The binder covers a surface of bacterial cyclohexyl-isocyanide hydratase formed by helices and their neighbouring loops, where aromatic and aliphatic side chains lie among polar and charged ones. Every structure and outcome described here comes from prediction, and none from a binding experiment.

Target sequence: MSKTIGIIAFDRVLTAEVIGPAEVFGMAAASDWFAGAKVLIIGVEPQPTIRTEEGIRIQVDATIADDVQLDVLLVPGGNDVSHLIENPQLNAFIRKHEAAAEWVGSMCAGAFVLGGAGVLDGKQATTWFGGETRLQAQFPAIQVVHDRPVVLDQRRITANGGLVSYRAALVLLAQLTSLAHAHEVYQGLGLARLGTWEDIEATVVGVN

Starting binder sequence: NMYSSSDRLLASGKLSPEERQAIEDYLAAEKPLARQLSEAWESGDKEEAARVWAEMIEVLNEFDAEMEELQAQ

Predicted structure:
């Protein structure tokens, strides 16, 4: 059975947290072991286009008002998700898909949105680096984990933000398929070639 | 903005030196407490977990108060 991966999008979402998972699952969908899989960008607002925090416009495939069927629901973060945490339409959408979906997850501040929907209660979870204590304070029923970029617990996946979103998506792909399949996508994305800050510095300033 | 990654905030270039120092001090204070909390959870020591948690909340509240004061200047 082919999988449908839904990624929530909204104005001021962090670009990497939408595009990273979309790219991982999209590349996987080109392979025979994940053939027919679909990635849907699902808008919270009624408009057909959102603008990311970094200024990229994304045309959504659906909105939370649409009747979609998802095997995976991912909620990215942004620099301010306070208006999303208590959004009743979004909370209803999340709870509906939590009951039906194989995996529900978040990146960055998306954990606060999932917490507002009640779908992390009793589970280990994390959020953006440095926000863990805030998550625990606001949602005492979550067992918040520190110093772990990606946390898995009982069909929930939560992660730090930014480019850690690629790591989280690869972990989830491994859970859905296999470690070997996720490794193939990791290599296809060229992630091993990113290097360190020192590599960048050496290129710019030269060693001699 | 209470939802921004500490890495992103520290790199933003919009923080005063005092704001940067407050964030760095918070991260330094929180790190050993987070390790203690993790260890208490792994060992099943609920009393130690509660004690460490109370201290972590106190550190967070002090940080929030300091940042609020700095940003009001």
């Amino acid at each position: 059975m082919s999988k449908t991966i839904g990624i929530i999008a909204f104005d001021r979402v962090l670009t990497a947290e939408v595009i990273g998972p979309a790219e991982v699952f999209g590349m996987a969908a080109a392979s025979d072991w994940f053939a027919g899989a679909k990635v849907l960008i699902i808008g919270v607002e009624p408009q057909p286009t959102i603008r990311t925090e970094e200024g990229i416009r994304i045309q959504v495939d659906a909105t939370i008002a649409d009747d979609v069927q998802l095997d995976v629901l991912l909620v990215p973060g942004g620099n301010d998700v306070s208006h999303l945490i208590e959004n009743p339409q979004l909370n209803a959408f999340i709870r509906k898909h939590e009951a039906a979906a194989e995996w529900v997850g978040s990146m960055c501040a998306g954990a606060f949105v999932l917490g507002g929907a009640g779908v992390l209660d009793g589970k280990q979870a994390t959020t953006w680096f440095g926000g863990e204590t805030r998550l625990q304070a606001q949602f005492p029923a979550i067992q918040v984990v520190h110093d772990r970029p990606v946390v898995l617990d009982q069909r929930r996946i939560t992660a730090n933000g930014g480019l850690v979103s690629y790591r989280a998506a690869l972990v989830l792909l491994a859970q859905l398929t296999s470690l070997a399949h996720a490794h193939e996508v990791y290599q296809g994305l060229g992630l091993a070639r990113l290097g360190t800050w020192e590599d960048i510095e050496a290129t710019v300033v030269g060693v001699n | 903005n209470m939802y921004s990654s500490s890495d992103r905030l520290l790199a933003s270039g919009k923080l005063s030196p005092e704001e940067r120092q407050a964030i760095e001090d918070y991260l330094a204070a929180e790190k050993p407490l987070a390790r203690q909390l993790s260890e208490a959870w792994e060992s099943g020591d609920k009393e130690e977990a509660a004690r460490v948690w109370a201290e972590m909340i106190e550190v967070l509240n002090e940080f929030d108060a300091e940042m609020e004061e700095l940003q009001a200047q």

The starting design is a 73-residue minibinder with an N-terminal loop and three helices, and it has no reliably predicted position on the target. All mutations are in the binder, and each trial is made from the running best and compared with it.

Trial 1 introduces S5M and W41R, and the variant outperforms the start in silico. M5, in the N-terminal loop, rests against target C108 and W128, a plausible setting for a nonpolar side chain. R41, in helix 2, only grazes target Q136 and V144. Both mutations are carried forward, although their contributions cannot be separated.

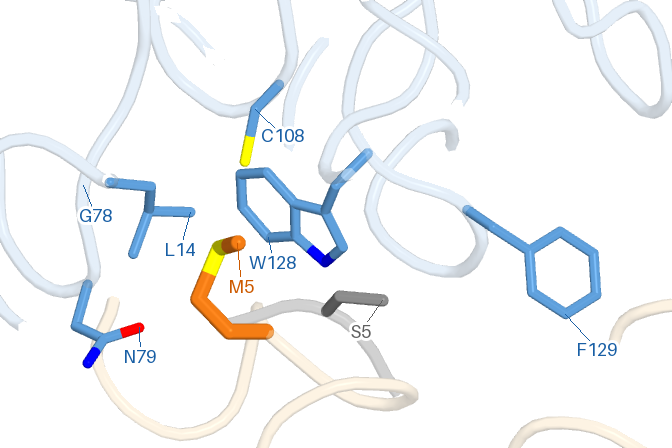
S5M is shown near target C108 and W128, with the old side chain gray, the new one orange and target residues blue. The close-ups each come from a single predicted structure, whose polar contacts are dashed; only those that persist from model to model count as bonds in the text.

Trial 2 combines I57M and D64E in helix 3 and underperforms by a wide margin in silico. Beforehand, I57 lightly touches target T133 and A137, and D64 forms a salt bridge with target R134. The variant cannot be placed reliably. Longer, more flexible side chains may fit this face poorly, but either mutation could be responsible.

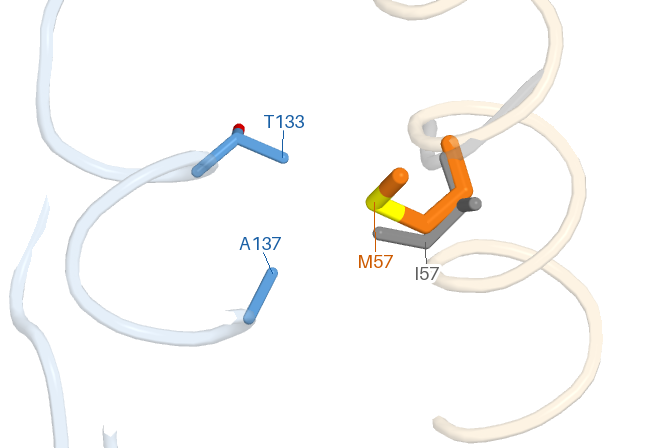
I57M is laid onto the earlier design's pose beside target T133 and A137.

With S4A, D7E and W53Y, trial 3 performs about as well in silico as the running best. Loop residue 4 gives up its packing and backbone hydrogen bond with target W128, while the longer E7 in helix 1 reaches target F129. In helix 3, Y53 keeps the contact with target Q136 but not those with T133 and A137. Gains and losses may cancel, and the mutations are not kept.

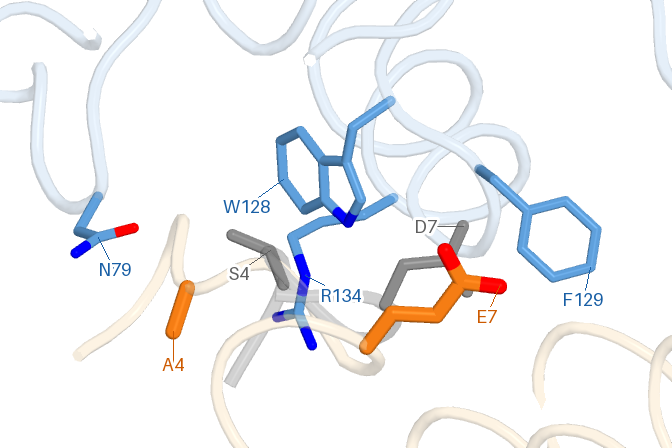
S4A and D7E are shown with target N79, W128, F129 and R134.

S4T, W53F and E58K together make trial 4 outperform the running best in silico. T4 still lies against target W128, without the backbone hydrogen bond. The smaller ring of F53 covers target Q136 and A137, and residue 58 has no lasting contact in either form. Binder R41 gains hydrogen bonds to target Q136 and the backbone of V144, which may contribute. All three mutations are retained.

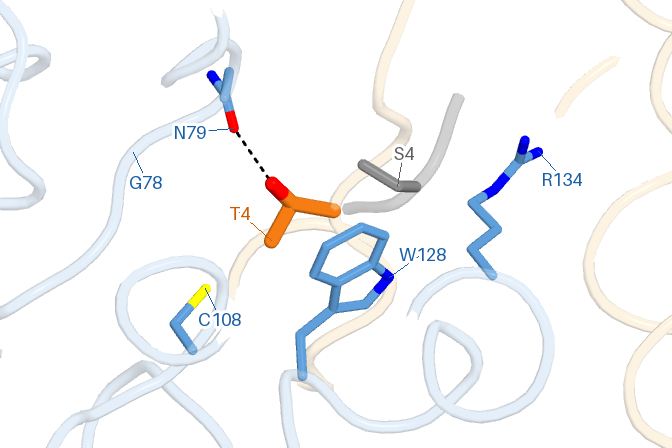
S4T is shown near target N79, C108 and W128.

Trial 5 carries Y26F, A34Q, F63M and D64E, and it underperforms heavily in silico. In the running best, A34 in helix 2 sits against target H146 and D64 pairs with target R134, while Y26 and F63 make only glancing contacts. No dependable pose remains. Glutamine might crowd a space that suits alanine, although D64E also recurs from trial 2.

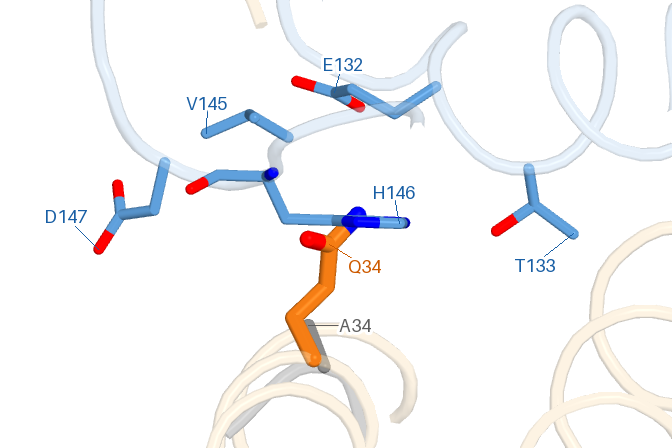
A34Q is laid onto the earlier design's pose near target V145, H146 and D147.

In trial 6, M2K, M5P and S38M yield a design that outperforms the running best in silico. Residue 2 moves from target W128 to R134, packing against it and forming a hydrogen bond through its own backbone. P5 fits against target C108 and W128, and M38 gives helix 2 a new contact with target H146. Binder N1 and Y3 also gain contacts with target D80 and V81, respectively. Proline restricts the backbone and may help organize the loop. The three mutations go forward together.

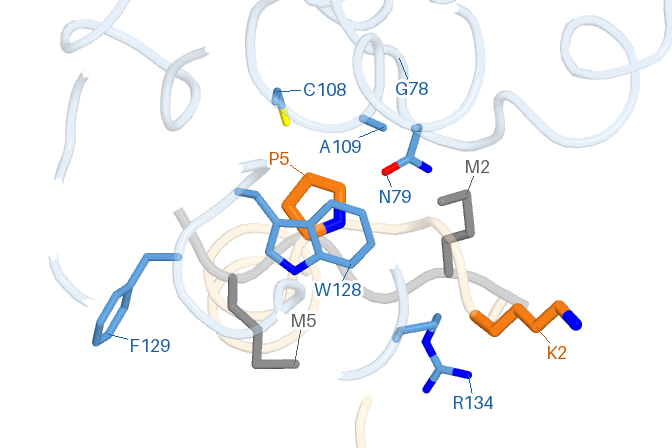
M5P and M2K are shown with target C108, W128 and R134.

Trial 7 tests Y3I, S6I and R41M, with no appreciable change in silico. Y3 lies against target V81, S82, I85, F112 and Q138 and hydrogen-bonds to Q138. I3 keeps the V81, S82 and F112 contacts and gains a backbone hydrogen bond to target W128. At the start of helix 1, I6 trades a hydrogen bond to the target F129 backbone for packing on W128 and G130. M41 loses the arginine's hydrogen bonds. New contacts may offset the lost ones, and the running best stands.

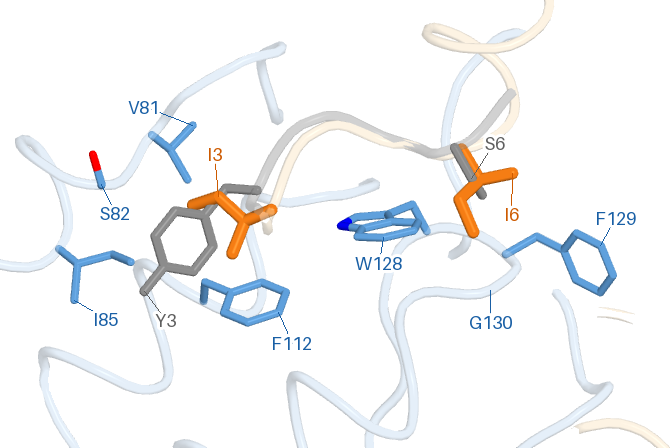
Y3I and S6I are shown with target V81, F112, W128 and G130.

Trial 8, with K2L, P5D, M38E and D64E, strongly underperforms in silico. L2 loses target R134, D5 shifts from target C108 and W128 to F129, and E38 leaves target H146. Binder Y3 also lets go of target Q138. Carboxylates are probably poor substitutes where nonpolar side chains had packed. E64 preserves the salt bridge with target R134, so loss of that pairing cannot explain this result.

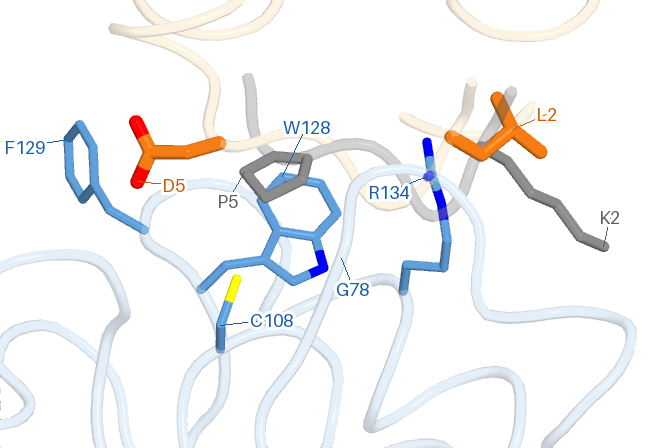
P5D and K2L are shown with target C108, W128, F129 and R134.

P5L, E30S and L60M leave trial 9 underperforming severely in silico. Before mutation, P5 contacts target C108 and W128, E30 in helix 2 hydrogen-bonds to target T133 and H146, and L60 in helix 3 rests on target T133 and R134. The variant has no trustworthy placement. Serine removes a negative charge near target E132, but any benefit appears outweighed by disturbing contacts in the loop and both helices.

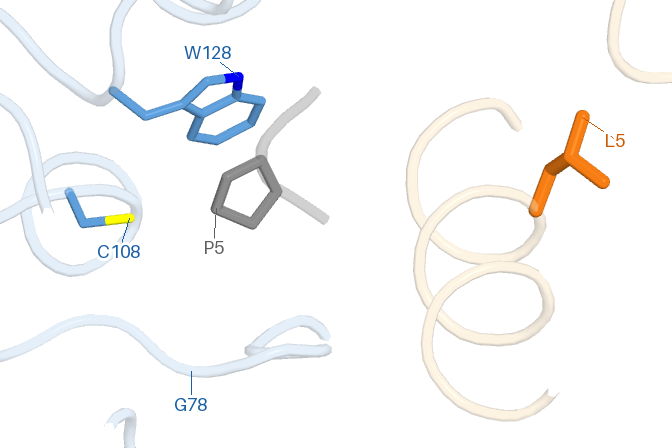
P5L is laid onto the earlier design's pose beside target G78, C108 and W128.

Trial 10 brings N1S, S6N, E62A and F63Y and outperforms the running best in silico. S1 preserves the hydrogen bond and packing with target D80. N6 hydrogen-bonds to target W128, whereas serine bonded to the F129 backbone. In helix 3, residue 62 stays clear of the target and residue 63 still only brushes target R134. These modest differences do not clearly explain the gain. All four mutations are kept.

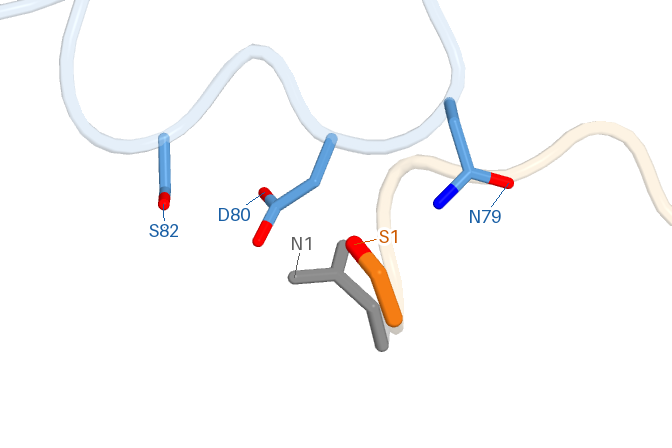
N1S is shown with target N79, D80 and S82.

The Y3M, P5L and N6F variant of trial 11 underperforms sharply in silico. M3 keeps target F112 but abandons V81, S82, I85 and Q138 for N79, A109 and W128. L5 still reaches target C108 and W128, while F6 loses the W128 hydrogen bond and lies on target G130. Binder S1 and K2 lose their hydrogen bonds too, suggesting that greater hydrophobicity does not compensate for a rearranged loop.

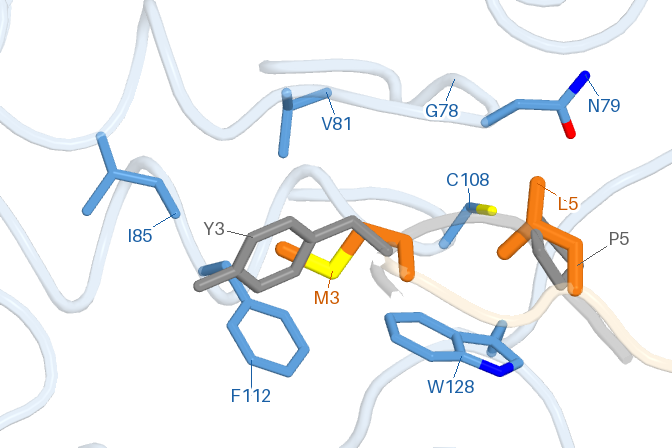
Y3M and P5L are shown with target V81, I85, C108, F112 and W128.

Trial 12 pairs Y3H with R41N and greatly underperforms in silico. H3 retains most of the tyrosine's contacts, including the hydrogen bond to target Q138. The shorter N41 no longer reaches the backbone of target V144, and binder M38 comes away from target H146. Helix 2 may be loosened, or histidine may be too polar for its surroundings. Since R41M is tolerated in trial 7, losing arginine is not necessarily enough to explain the drop.

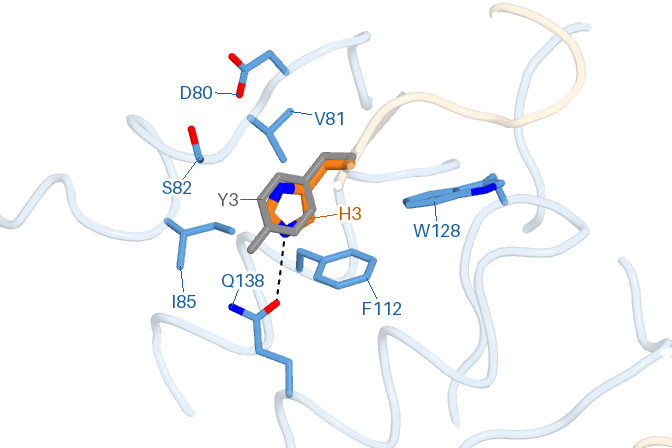
Y3H is shown with target V81, S82, I85, F112 and Q138.

In trial 13, E30L, M38R and R41M alter helix 2, and the design underperforms in silico by a large margin. L30 loses the hydrogen bond to target T133, and M41 has no stable contact. R38 exchanges packing on target V145 and H146 for a salt bridge with D147, while binder A34 also loses target H146. The new charge pair seems a poor trade for close packing along the helix.

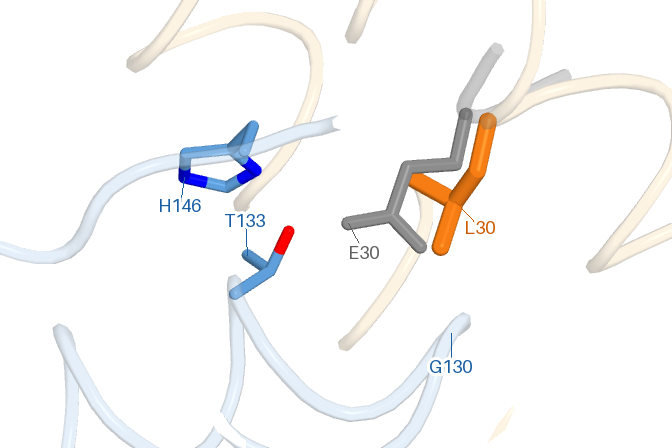
E30L is shown with target G130, T133 and H146.

Trial 14 makes P5F and F53D, which together underperform drastically in silico. The original residues lie against target C108 and W128 and against target Q136, respectively, and the variant cannot be positioned with confidence. Phenylalanine may be too bulky for the proline's site, and aspartate replaces a broad nonpolar ring with a short charged group.

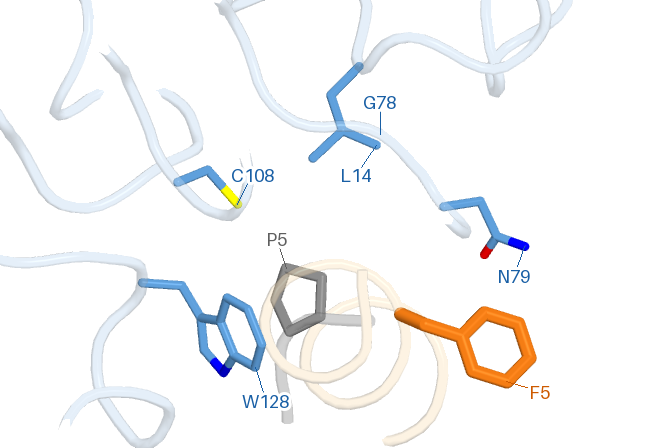
P5F is laid onto the earlier design's pose near target N79, C108 and W128.

With E24L and I57V, trial 15 outperforms the running best in silico. Residue 24 in helix 2 makes no persistent target contact before or after. I57 presses on target A137, whereas V57 only skims T133 and A137, and binder F53 regains its packing on target A137. The smaller valine may let helix 3 settle, consistent with the poor showing of the I57M variant, although E24L could act through the binder's own fold. Both are retained.

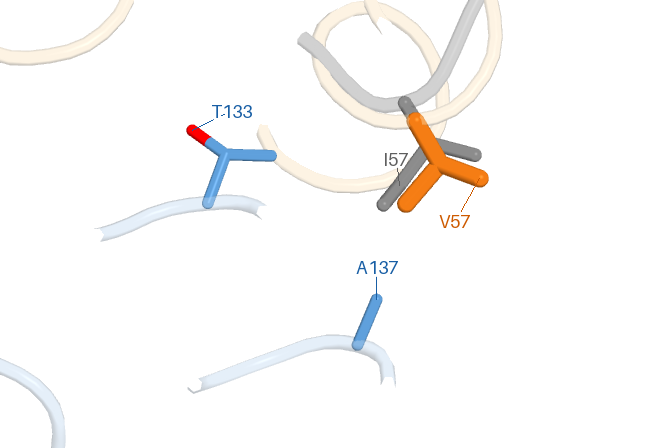
I57V is shown with target T133 and A137.

Trial 16 combines Y3H, P5W and F53H and underperforms in silico. H3 loses the tyrosine's extensive packing and its hydrogen bond to target Q138. W5 keeps target W128 but exchanges C108 for G161 and G162, and H53 loses target A137. Binder K2 also parts from target R134. The bulky tryptophan may displace the loop, since H3 stays in place alongside proline in trial 12.

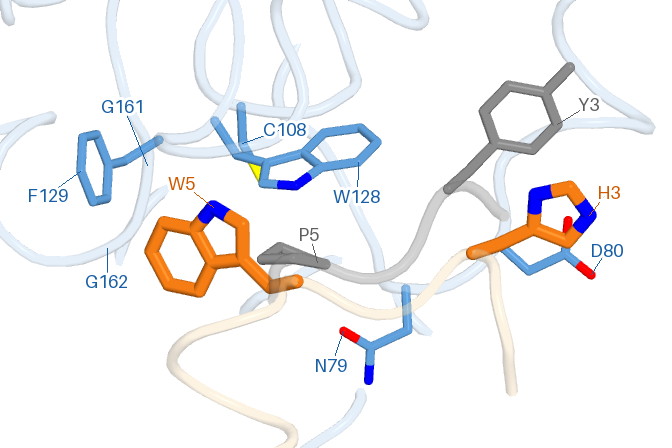
Y3H and P5W are shown with target N79, C108, W128, G161 and G162.

The best design overall comes from trial 15 and accumulates the mutations of trials 1, 4, 6, 10 and 15. It far outperforms the start in silico and has a confidently predicted interface.

Final binder sequence: SKYTPNDRLLASGKLSPEERQAILDYLAAEKPLARQLMEARESGDKEEAARVFAEMVKVLNAYDAEMEELQAQ

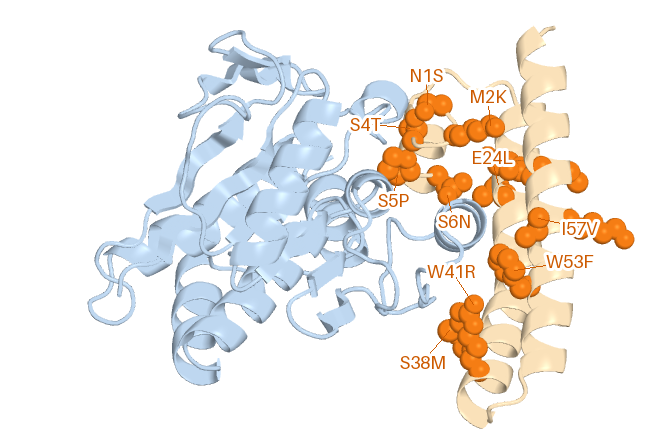
The final complex is shown with the target pale blue, the binder pale orange and side chains that differ from the start as orange spheres.

For this target, the predictions favor a closely fitted N-terminal loop supported by helices 2 and 3, though no mutation is tested alone. The loop is best served by tyrosine at position 3, against target V81, I85, F112 and Q138, and by compact proline at position 5, against target C108 and W128. Small polar residues at binder positions 1, 4 and 6 hydrogen-bond to target D80, N79 and W128, respectively, while binder K2 holds target R134 and binder R8 pairs with target E54.

In helix 2, the favored arrangement has E30 bonding to target T133, small A34 and nonpolar M38 against target H146, and long R41 reaching target Q136 and V144. Helix 3 is suited by an aromatic F53 over target Q136 and A137, a small V57 beside it, L60 against target T133 and R134, and D64 paired with that same arginine. The predictions disfavor variants that replace the established proline with larger or charged residues, put histidine at position 3, place a charge at position 38 or 53, or lengthen D64 to glutamate.